Side-chain changes in an antibody Fv designed against a BON domain protein

The target was a BON domain-containing protein from Alphaproteobacteria, or possibly one domain of it: MTVDETLQTNVLAELGCGPSVTAGHIGVTTKGGIVTLSGHVRNYMEKHAAERAAGRVKGVRTVVDQIEVRLPDHARRTDDESAATVVERLD

The starting binder was an antibody Fv: VH: EVQLVESGGGLVQPGGSLRLSCAASGLDLSDEEMRWVRQAPGKGLEWVSLIEYDGITGYADSVKGRFIISRHNSKNILYLQMNSLRAEDTAVYFCARERFPSTLGVWGQGTAVTVSA VL: DIQLTQSPSFLSASVGDRVTITCRASQGISYFLAWYQQKPGRAPKLLIYAISILQSGVPSRFSGSGSGTVFTLTISSLQPEDFATYYCQQGYTPRFTFGQGTKLEIK

Predicted complex (target, then binder):
Amino acid sequence: MTVDETLQTNVLAELGCGPSVTAGHIGVTTKGGIVTLSGHVRNYMEKHAAERAAGRVKGVRTVVDQIEVRLPDHARRTDDESAATVVERLD
Amino acid sequence: EVQLVESGGGLVQPGGSLRLSCAASGLDLSDEEMRWVRQAPGKGLEWVSLIEYDGITGYADSVKGRFIISRHNSKNILYLQMNSLRAEDTAVYFCARERFPSTLGVWGQGTAVTVSA
Amino acid sequence: DIQLTQSPSFLSASVGDRVTITCRASQGISYFLAWYQQKPGRAPKLLIYAISILQSGVPSRFSGSGSGTVFTLTISSLQPEDFATYYCQQGYTPRFTFGQGTKLEIK
């Protein structure tokens, strides 16, 4: 395994172990000690927890946090809840 | 502890409809990413449908336009409405919870659907 | 969709044996590879996620490896409870797909 692949595995293990990353799709890429986090989570607490988890992994020099926060539909205060449930996932 | 229990399976004729239920305990379905996965007799696993925590849904091409995934938040039940059923829909249907990184860590025991003339 | 092909489809082995099951993807799937165990009449059970990370409670005799398009599940010393069917699964796209399965039987 390369250094970047080992670093990625260690970040994935740290994220998978923690109770703070429960939902959402987080992507992890690593290059030269830079860890980029992408995807989405359901609140800002999870976003920050993912960033901190990645940052404490040995060998990480920088965390680039590109995670988007997307609230659960029950947290929305709009009448378009039905429209949100009809929107299909696009590849 | 987290548990998922499917129900609503049975014998139905081609063209018929069924609604499957997945009752959840130990988790709040309104906050979860959930999937339906099926297994035809003696065959492998096939993803059927998903619902994300933010309400976005998705379907396999083989069921799109015929199946509708939904959830009832106060009852904590996930549903799969199956319409225009075909013989190839015959399978055990599982509900499952998706977690990072795109895996299914909690499964129900499944409910059997048989589509036969 | 991303096709996953497992080999072998069927494997006969004895308690104590080391067995290896291979999963090949039709394209690169990064680390989005998981392994499941399924016993007859039961739901699948997650064993390994992200290629090589053991799910909590899974015995250390299970291990995963691989990269790109080729991945392996290894059982280092087969136990009686390991006779089951094993599936790989990709989550690289939201349209999850599974390998066709590998049935591991007692010799």

Binder residues are marked heavy or light, and numbering is sequential along each chain. All structures and outcomes described here are computed predictions, unverified by measurement.

At one side of the site, a target helix and the stretch after it offered a hydrophobic patch. Heavy F100 lay there against target L12, L15, G16, V21 and I26, while light Y31, Y49, A50 and I53 lined the helix. The other side was more polar: heavy E33 met target H25, and heavy Y53 sat among target loop residues H40, R42, R70, L71 and P72.

1. Given heavy D31E, G55D and F100E, the variant was expected to fall far short of the starting design in binding. It could not be placed reliably on the target. A carboxylate in the hydrophobic patch that held heavy F100 is a plausible cause, since burying charge is costly, though the other changes may have contributed.

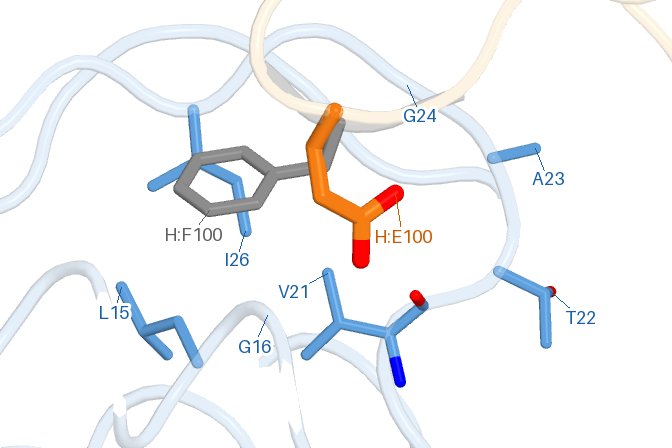
Heavy F100E laid onto the earlier pose near target L15, V21 and I26, with the old side chain gray, the new one orange and target residues blue. These views use one predicted model apiece and draw its polar contacts as dashes; the discussion ignores those that don't recur across predictions.

2. The variant with heavy S30N, L50Q and F100L was predicted to associate less readily than the starting design, and its position was uncertain. Heavy S30 had hydrogen-bonded to target H74, while heavy L50 had no consistent target contact. Leucine kept heavy 100 hydrophobic but perhaps covered the patch less well than a ring.

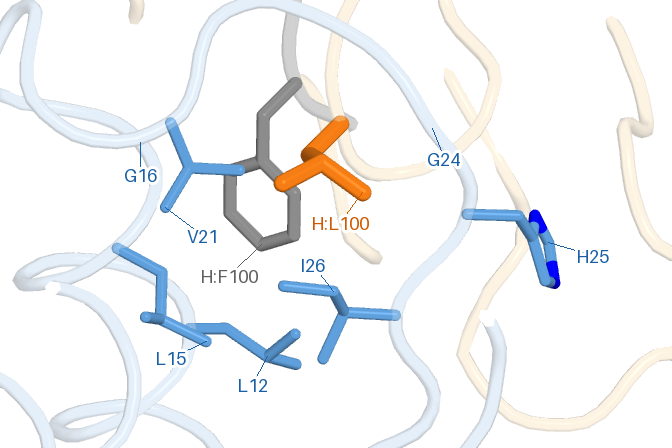
Heavy F100L with target L12, L15, V21 and I26.

3. Consider heavy E33D and I56Q. Predicted affinity was raised, and this variant replaced the start as the working design. The shorter acid in CDR-H1 kept its hydrogen bond to target H25, while heavy 56 gave up its packing against target R89. Nearby, heavy D54 gained a salt bridge to target R70 and heavy G55 a backbone hydrogen bond to target D73, suggesting a better-seated CDR-H2.

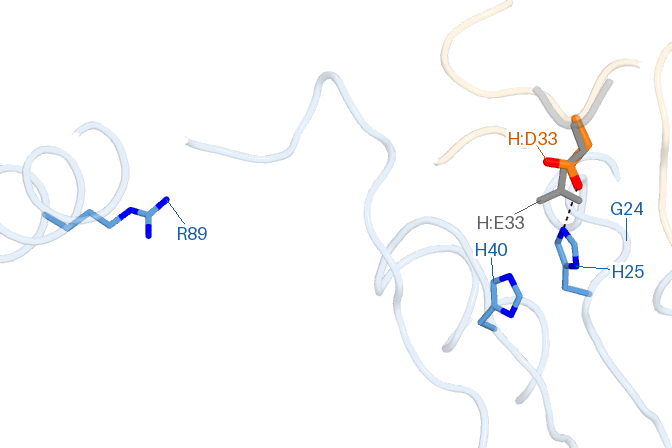
Heavy E33D with target G24, H25, H40 and R89.

4. When the binder took on heavy D31L, E98G and R99T, the computed result was improved binding, and the changes were carried forward. Heavy L31 kept the backbone hydrogen bond to target R42 and packed against R42 and P72, while heavy 98 and 99 stayed marginal. Heavy Y53 gained hydrogen bonds to target H40 and the D73 backbone. These gains apparently outweighed the bonds lost from heavy 30 and 31 to target H74 and from heavy G55 to target D73.

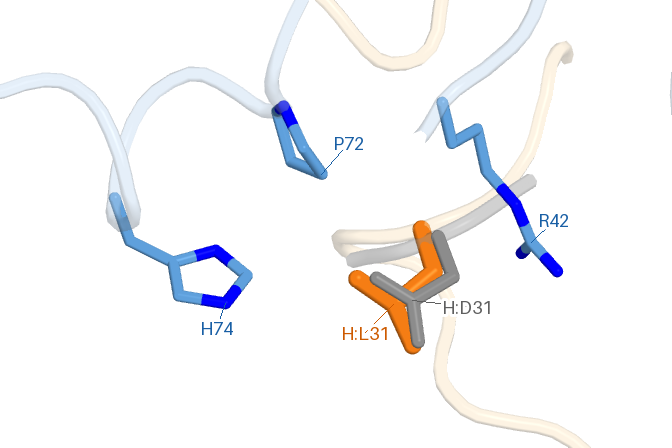
Heavy D31L with target R42, P72 and H74.

5. The heavy F100L and S102T variant was expected to show much weaker binding than the working design. In CDR-H3, leucine still reached target V21 and I26 but lost the helix residues L12, L15 and G16. Threonine leaned on target H25 instead of hydrogen-bonding to the G24 backbone, and heavy D33 and Y53 lost their contacts with that histidine. Either change could have been responsible.

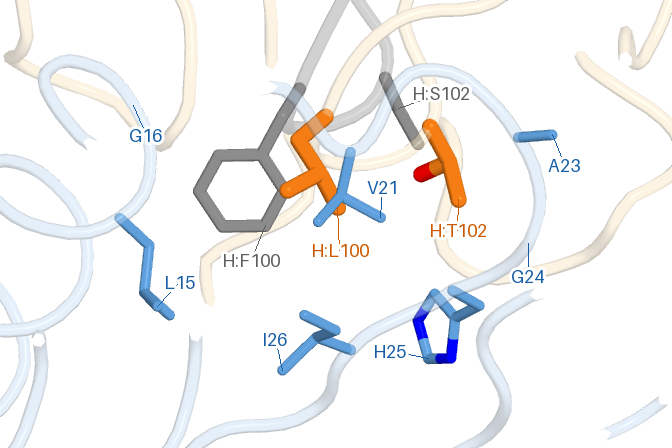
Heavy F100L and S102T with target L15, V21, G24, H25 and I26.

6. Heavy D33E with light I53V made the binder looser in the prediction, and it shifted on the target. In CDR-L2, isoleucine had spanned target T9, L12 and A13, whereas the smaller valine reached only A13. The glutamate kept the hydrogen bond to target H25 without the packing, and heavy Y53 lost its bond to target H40.

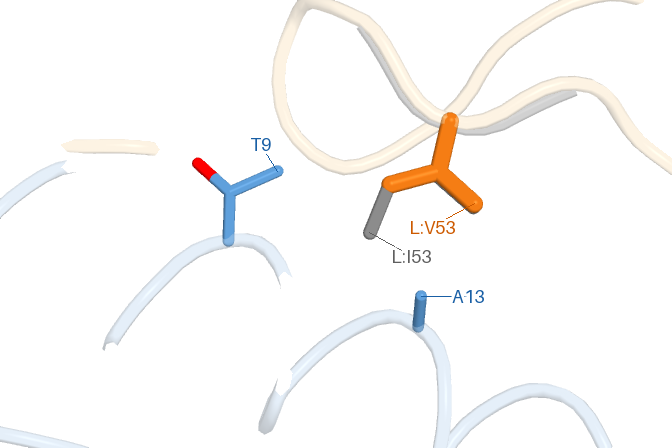
Light I53V near target T9 and A13, with the old binder laid onto the new pose.

7. Given heavy S102N and light Y31L, binding was expected to fall far below that of the working design. No dependable arrangement emerged. Both original residues had hydrogen-bonded to target backbone, the serine at G24 and the CDR-L1 tyrosine at V28. A leucine side chain cannot make such a bond, and asparagine may have been too large for the serine's place.

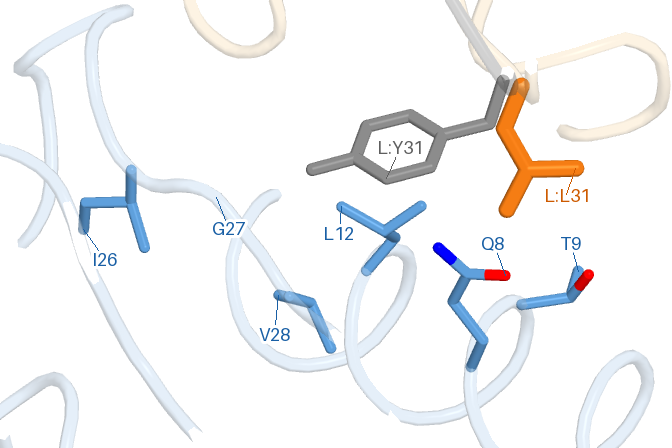
Light Y31L with target Q8, L12 and V28.

8. The variant with heavy F100N and light Y31T was predicted to associate far less readily than the working design, with no settled position. Both aromatic rings had rested on target L12, and small polar replacements probably left that part of the helix poorly covered.

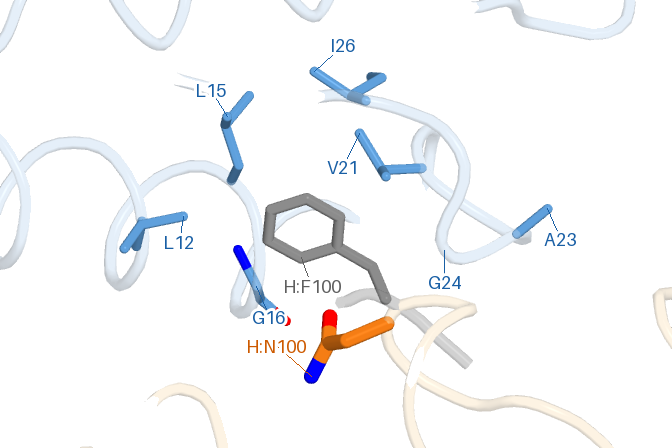
Heavy F100N laid onto the earlier pose near target L12, L15, V21 and I26.

9. Consider heavy L31F and D54Q with light Y31R. Predicted affinity was greatly lowered, and the new contacts could not be trusted. Heavy D54 had by then only grazed the target, so the likelier causes were a flexible, charged arginine beside target L12 or a bulkier heavy 31 against target R42 and P72.

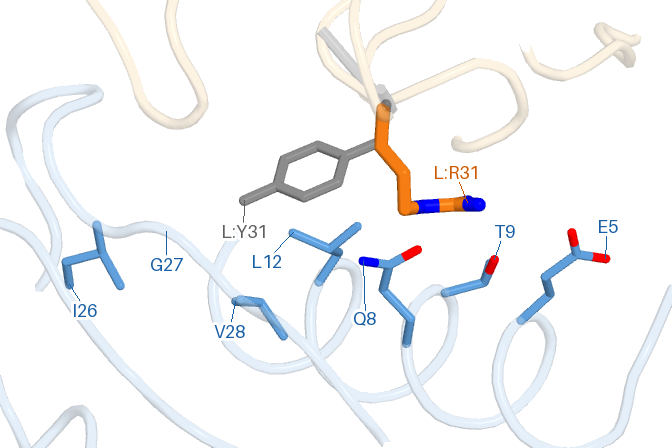
Light Y31R laid onto the earlier pose near target E5, Q8, L12 and V28.

10. When the binder took on heavy D33Y, heavy E52S and light I53N, the computed result was a large loss of binding, without a well-defined complex. Both acids had lain against target H25, where tyrosine may have been too bulky and serine too short. Asparagine also put a polar amide where isoleucine had covered target L12 and A13.

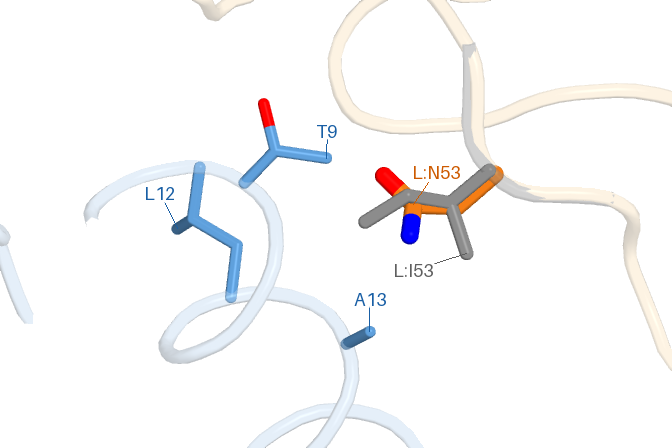
Light I53N laid onto the earlier pose near target T9, L12 and A13.

11. The heavy G55S and light Y31M variant was expected to bind much more weakly than the working design, and its placement was unclear. Methionine is hydrophobic but offers neither a ring for target Q8 and L12 nor a hydroxyl for the V28 backbone. Heavy G55 had scarcely met the target, although glycine may have helped shape its loop.

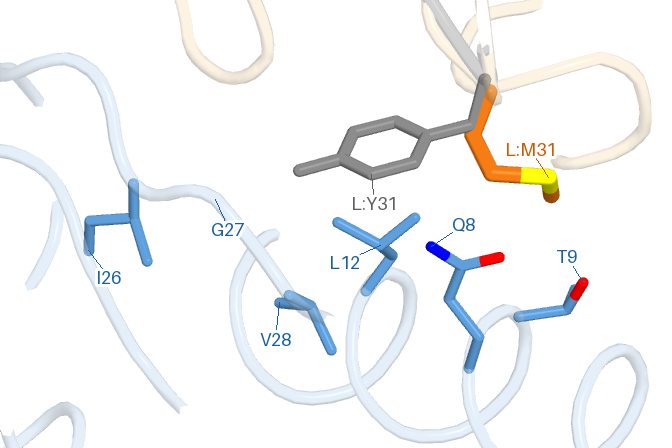
Light Y31M with target Q8, L12 and V28.

12. Heavy E32Y, heavy Y53L and light I53S gave a binder modelled as far looser, with no reliable fit. Heavy Y53 in CDR-H2 had been wedged among the target loops, with hydrogen bonds that included H40 and the V41 and R70 backbone. Leucine probably could not sustain that network, and serine offered the helix little hydrophobic surface. Heavy E32 had been peripheral.

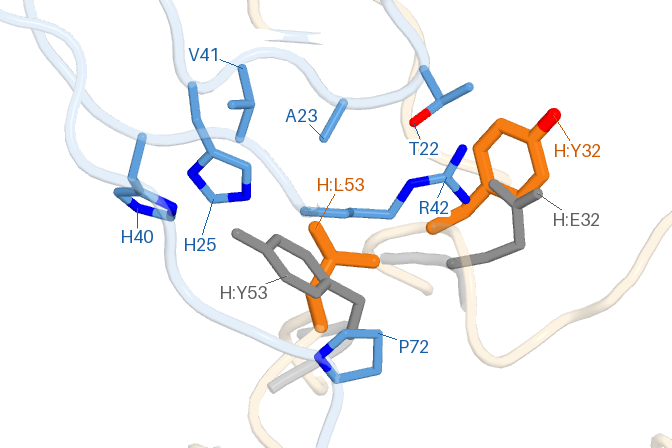
Heavy Y53L and E32Y laid onto the earlier pose near target H25, H40, R42 and P72.

13. Given heavy T99A and F100N, the variant was expected to fall far short of the working design in binding. Its geometry was unresolved. Heavy T99 had only brushed target T22, A23 and G24, so suspicion fell mainly on the polar amide replacing the ring in the hydrophobic patch.

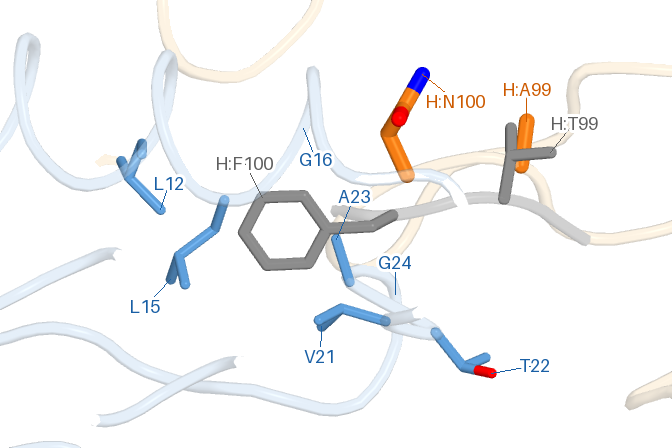
Heavy F100N and T99A with target L12, L15, V21 and T22.

14. The variant with heavy L31W and F100M was predicted to associate far less readily than the working design. Tryptophan kept the leucine's contacts and added target H74, but methionine held only target L15. Light Y49 and A50 lost their packing on the helix, and heavy Y53 its bond to target H40. Hydrophobicity alone seemed insufficient at heavy 100.

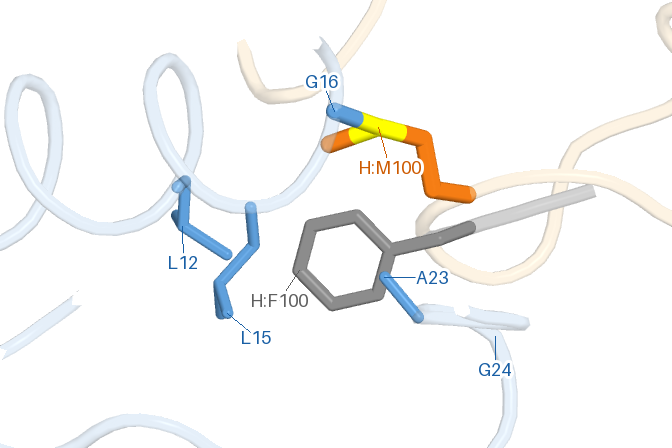
Heavy F100M near target L12, L15 and G16, with the old binder laid onto the new pose.

15. Consider heavy S30T and light Y31F. Predicted affinity was sharply lowered. Heavy 30 remained at the fringe, near target P72. Phenylalanine lay against target L12 and G27 but lost the Q8 contact and the V28 backbone hydrogen bond, and heavy D33 and Y53 stopped packing against target H25. This pointed to the tyrosine hydroxyl as important, although its removal was not tested alone.

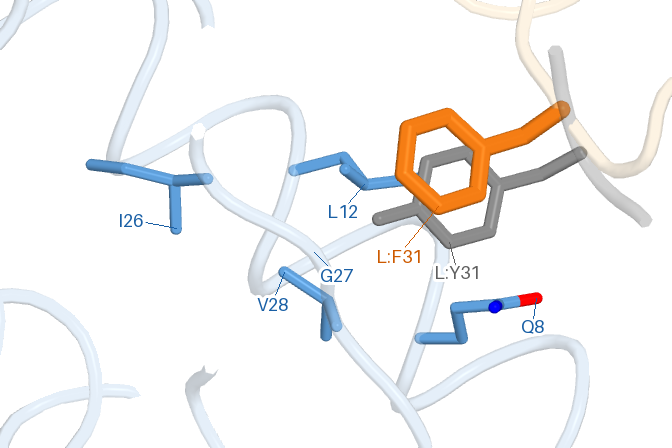
Light Y31F with target Q8, L12, G27 and V28.

16. When the binder took on heavy M34I and light F32Y, the computed result was improved binding, and this became the working design. Heavy 34 had no consistent target contact before or after, and the new CDR-L1 tyrosine only grazed target I26 and G27. The contacts did not explain the gain.

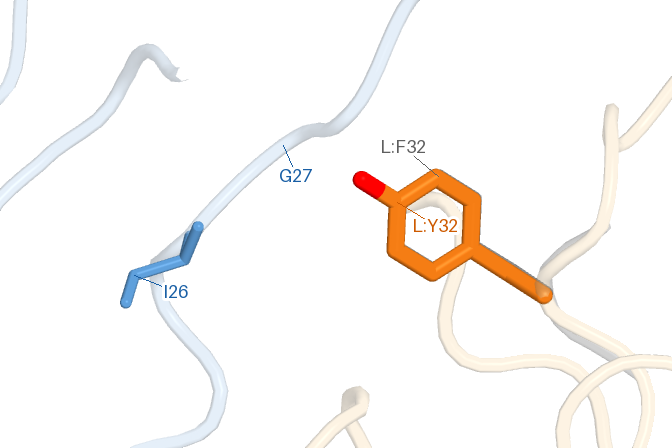
Light F32Y near target I26 and G27, with the old binder laid onto the new pose.

17. Heavy Y53G with R97K was predicted to make the binder looser than the working design. Glycine gave up the tyrosine's packing and hydrogen bonds, keeping only faint contact with target P72 and D73. The binder shifted, and heavy S102 lost its bond to target G24. Heavy 97 stayed marginal, so the missing tyrosine was the likelier cause.

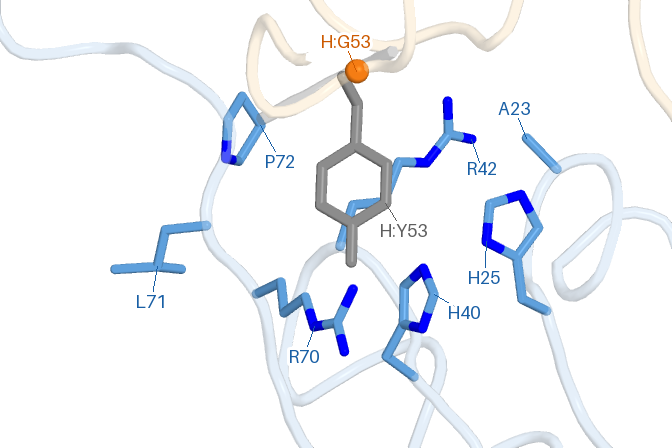
Heavy Y53G with target H25, H40, R42, R70 and P72.

The best design overall was variant 16, which carried heavy D31L, E33D, M34I, I56Q, E98G and R99T with light F32Y, and was predicted to bind far better than the start.

Its sequence: VH: EVQLVESGGGLVQPGGSLRLSCAASGLDLSLEDIRWVRQAPGKGLEWVSLIEYDGQTGYADSVKGRFIISRHNSKNILYLQMNSLRAEDTAVYFCARGTFPSTLGVWGQGTAVTVSA VL: DIQLTQSPSFLSASVGDRVTITCRASQGISYYLAWYQQKPGRAPKLLIYAISILQSGVPSRFSGSGSGTVFTLTISSLQPEDFATYYCQQGYTPRFTFGQGTKLEIK

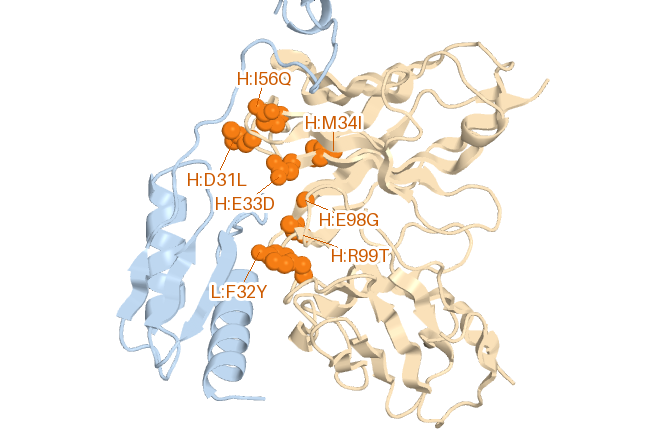
The whole final complex, with the target pale blue, the binder pale orange and side chains that differ from the start as orange spheres.

Against this target, the predictions favored an interface carried by aromatic side chains. Phenylalanine at heavy 100 covered the hydrophobic patch around target L12, L15 and I26. Tyrosine at light 31 combined packing on target L12 with a hydrogen bond to the V28 backbone, and tyrosine at heavy 53 fitted among the target loops around H40 and P72.

Around these, the predictions favored isoleucine at light 53 along the helix, leucine at heavy 31 against target R42 and P72, a short acid at heavy 33 for target H25, and serine at heavy 102 for the target G24 backbone. They disfavored charged, polar or aliphatic replacements for heavy F100, every replacement tried for light Y31 including phenylalanine, smaller residues at heavy or light 53, and added bulk beside target H25. Because changes always came in groups, each of these preferences remains an inference.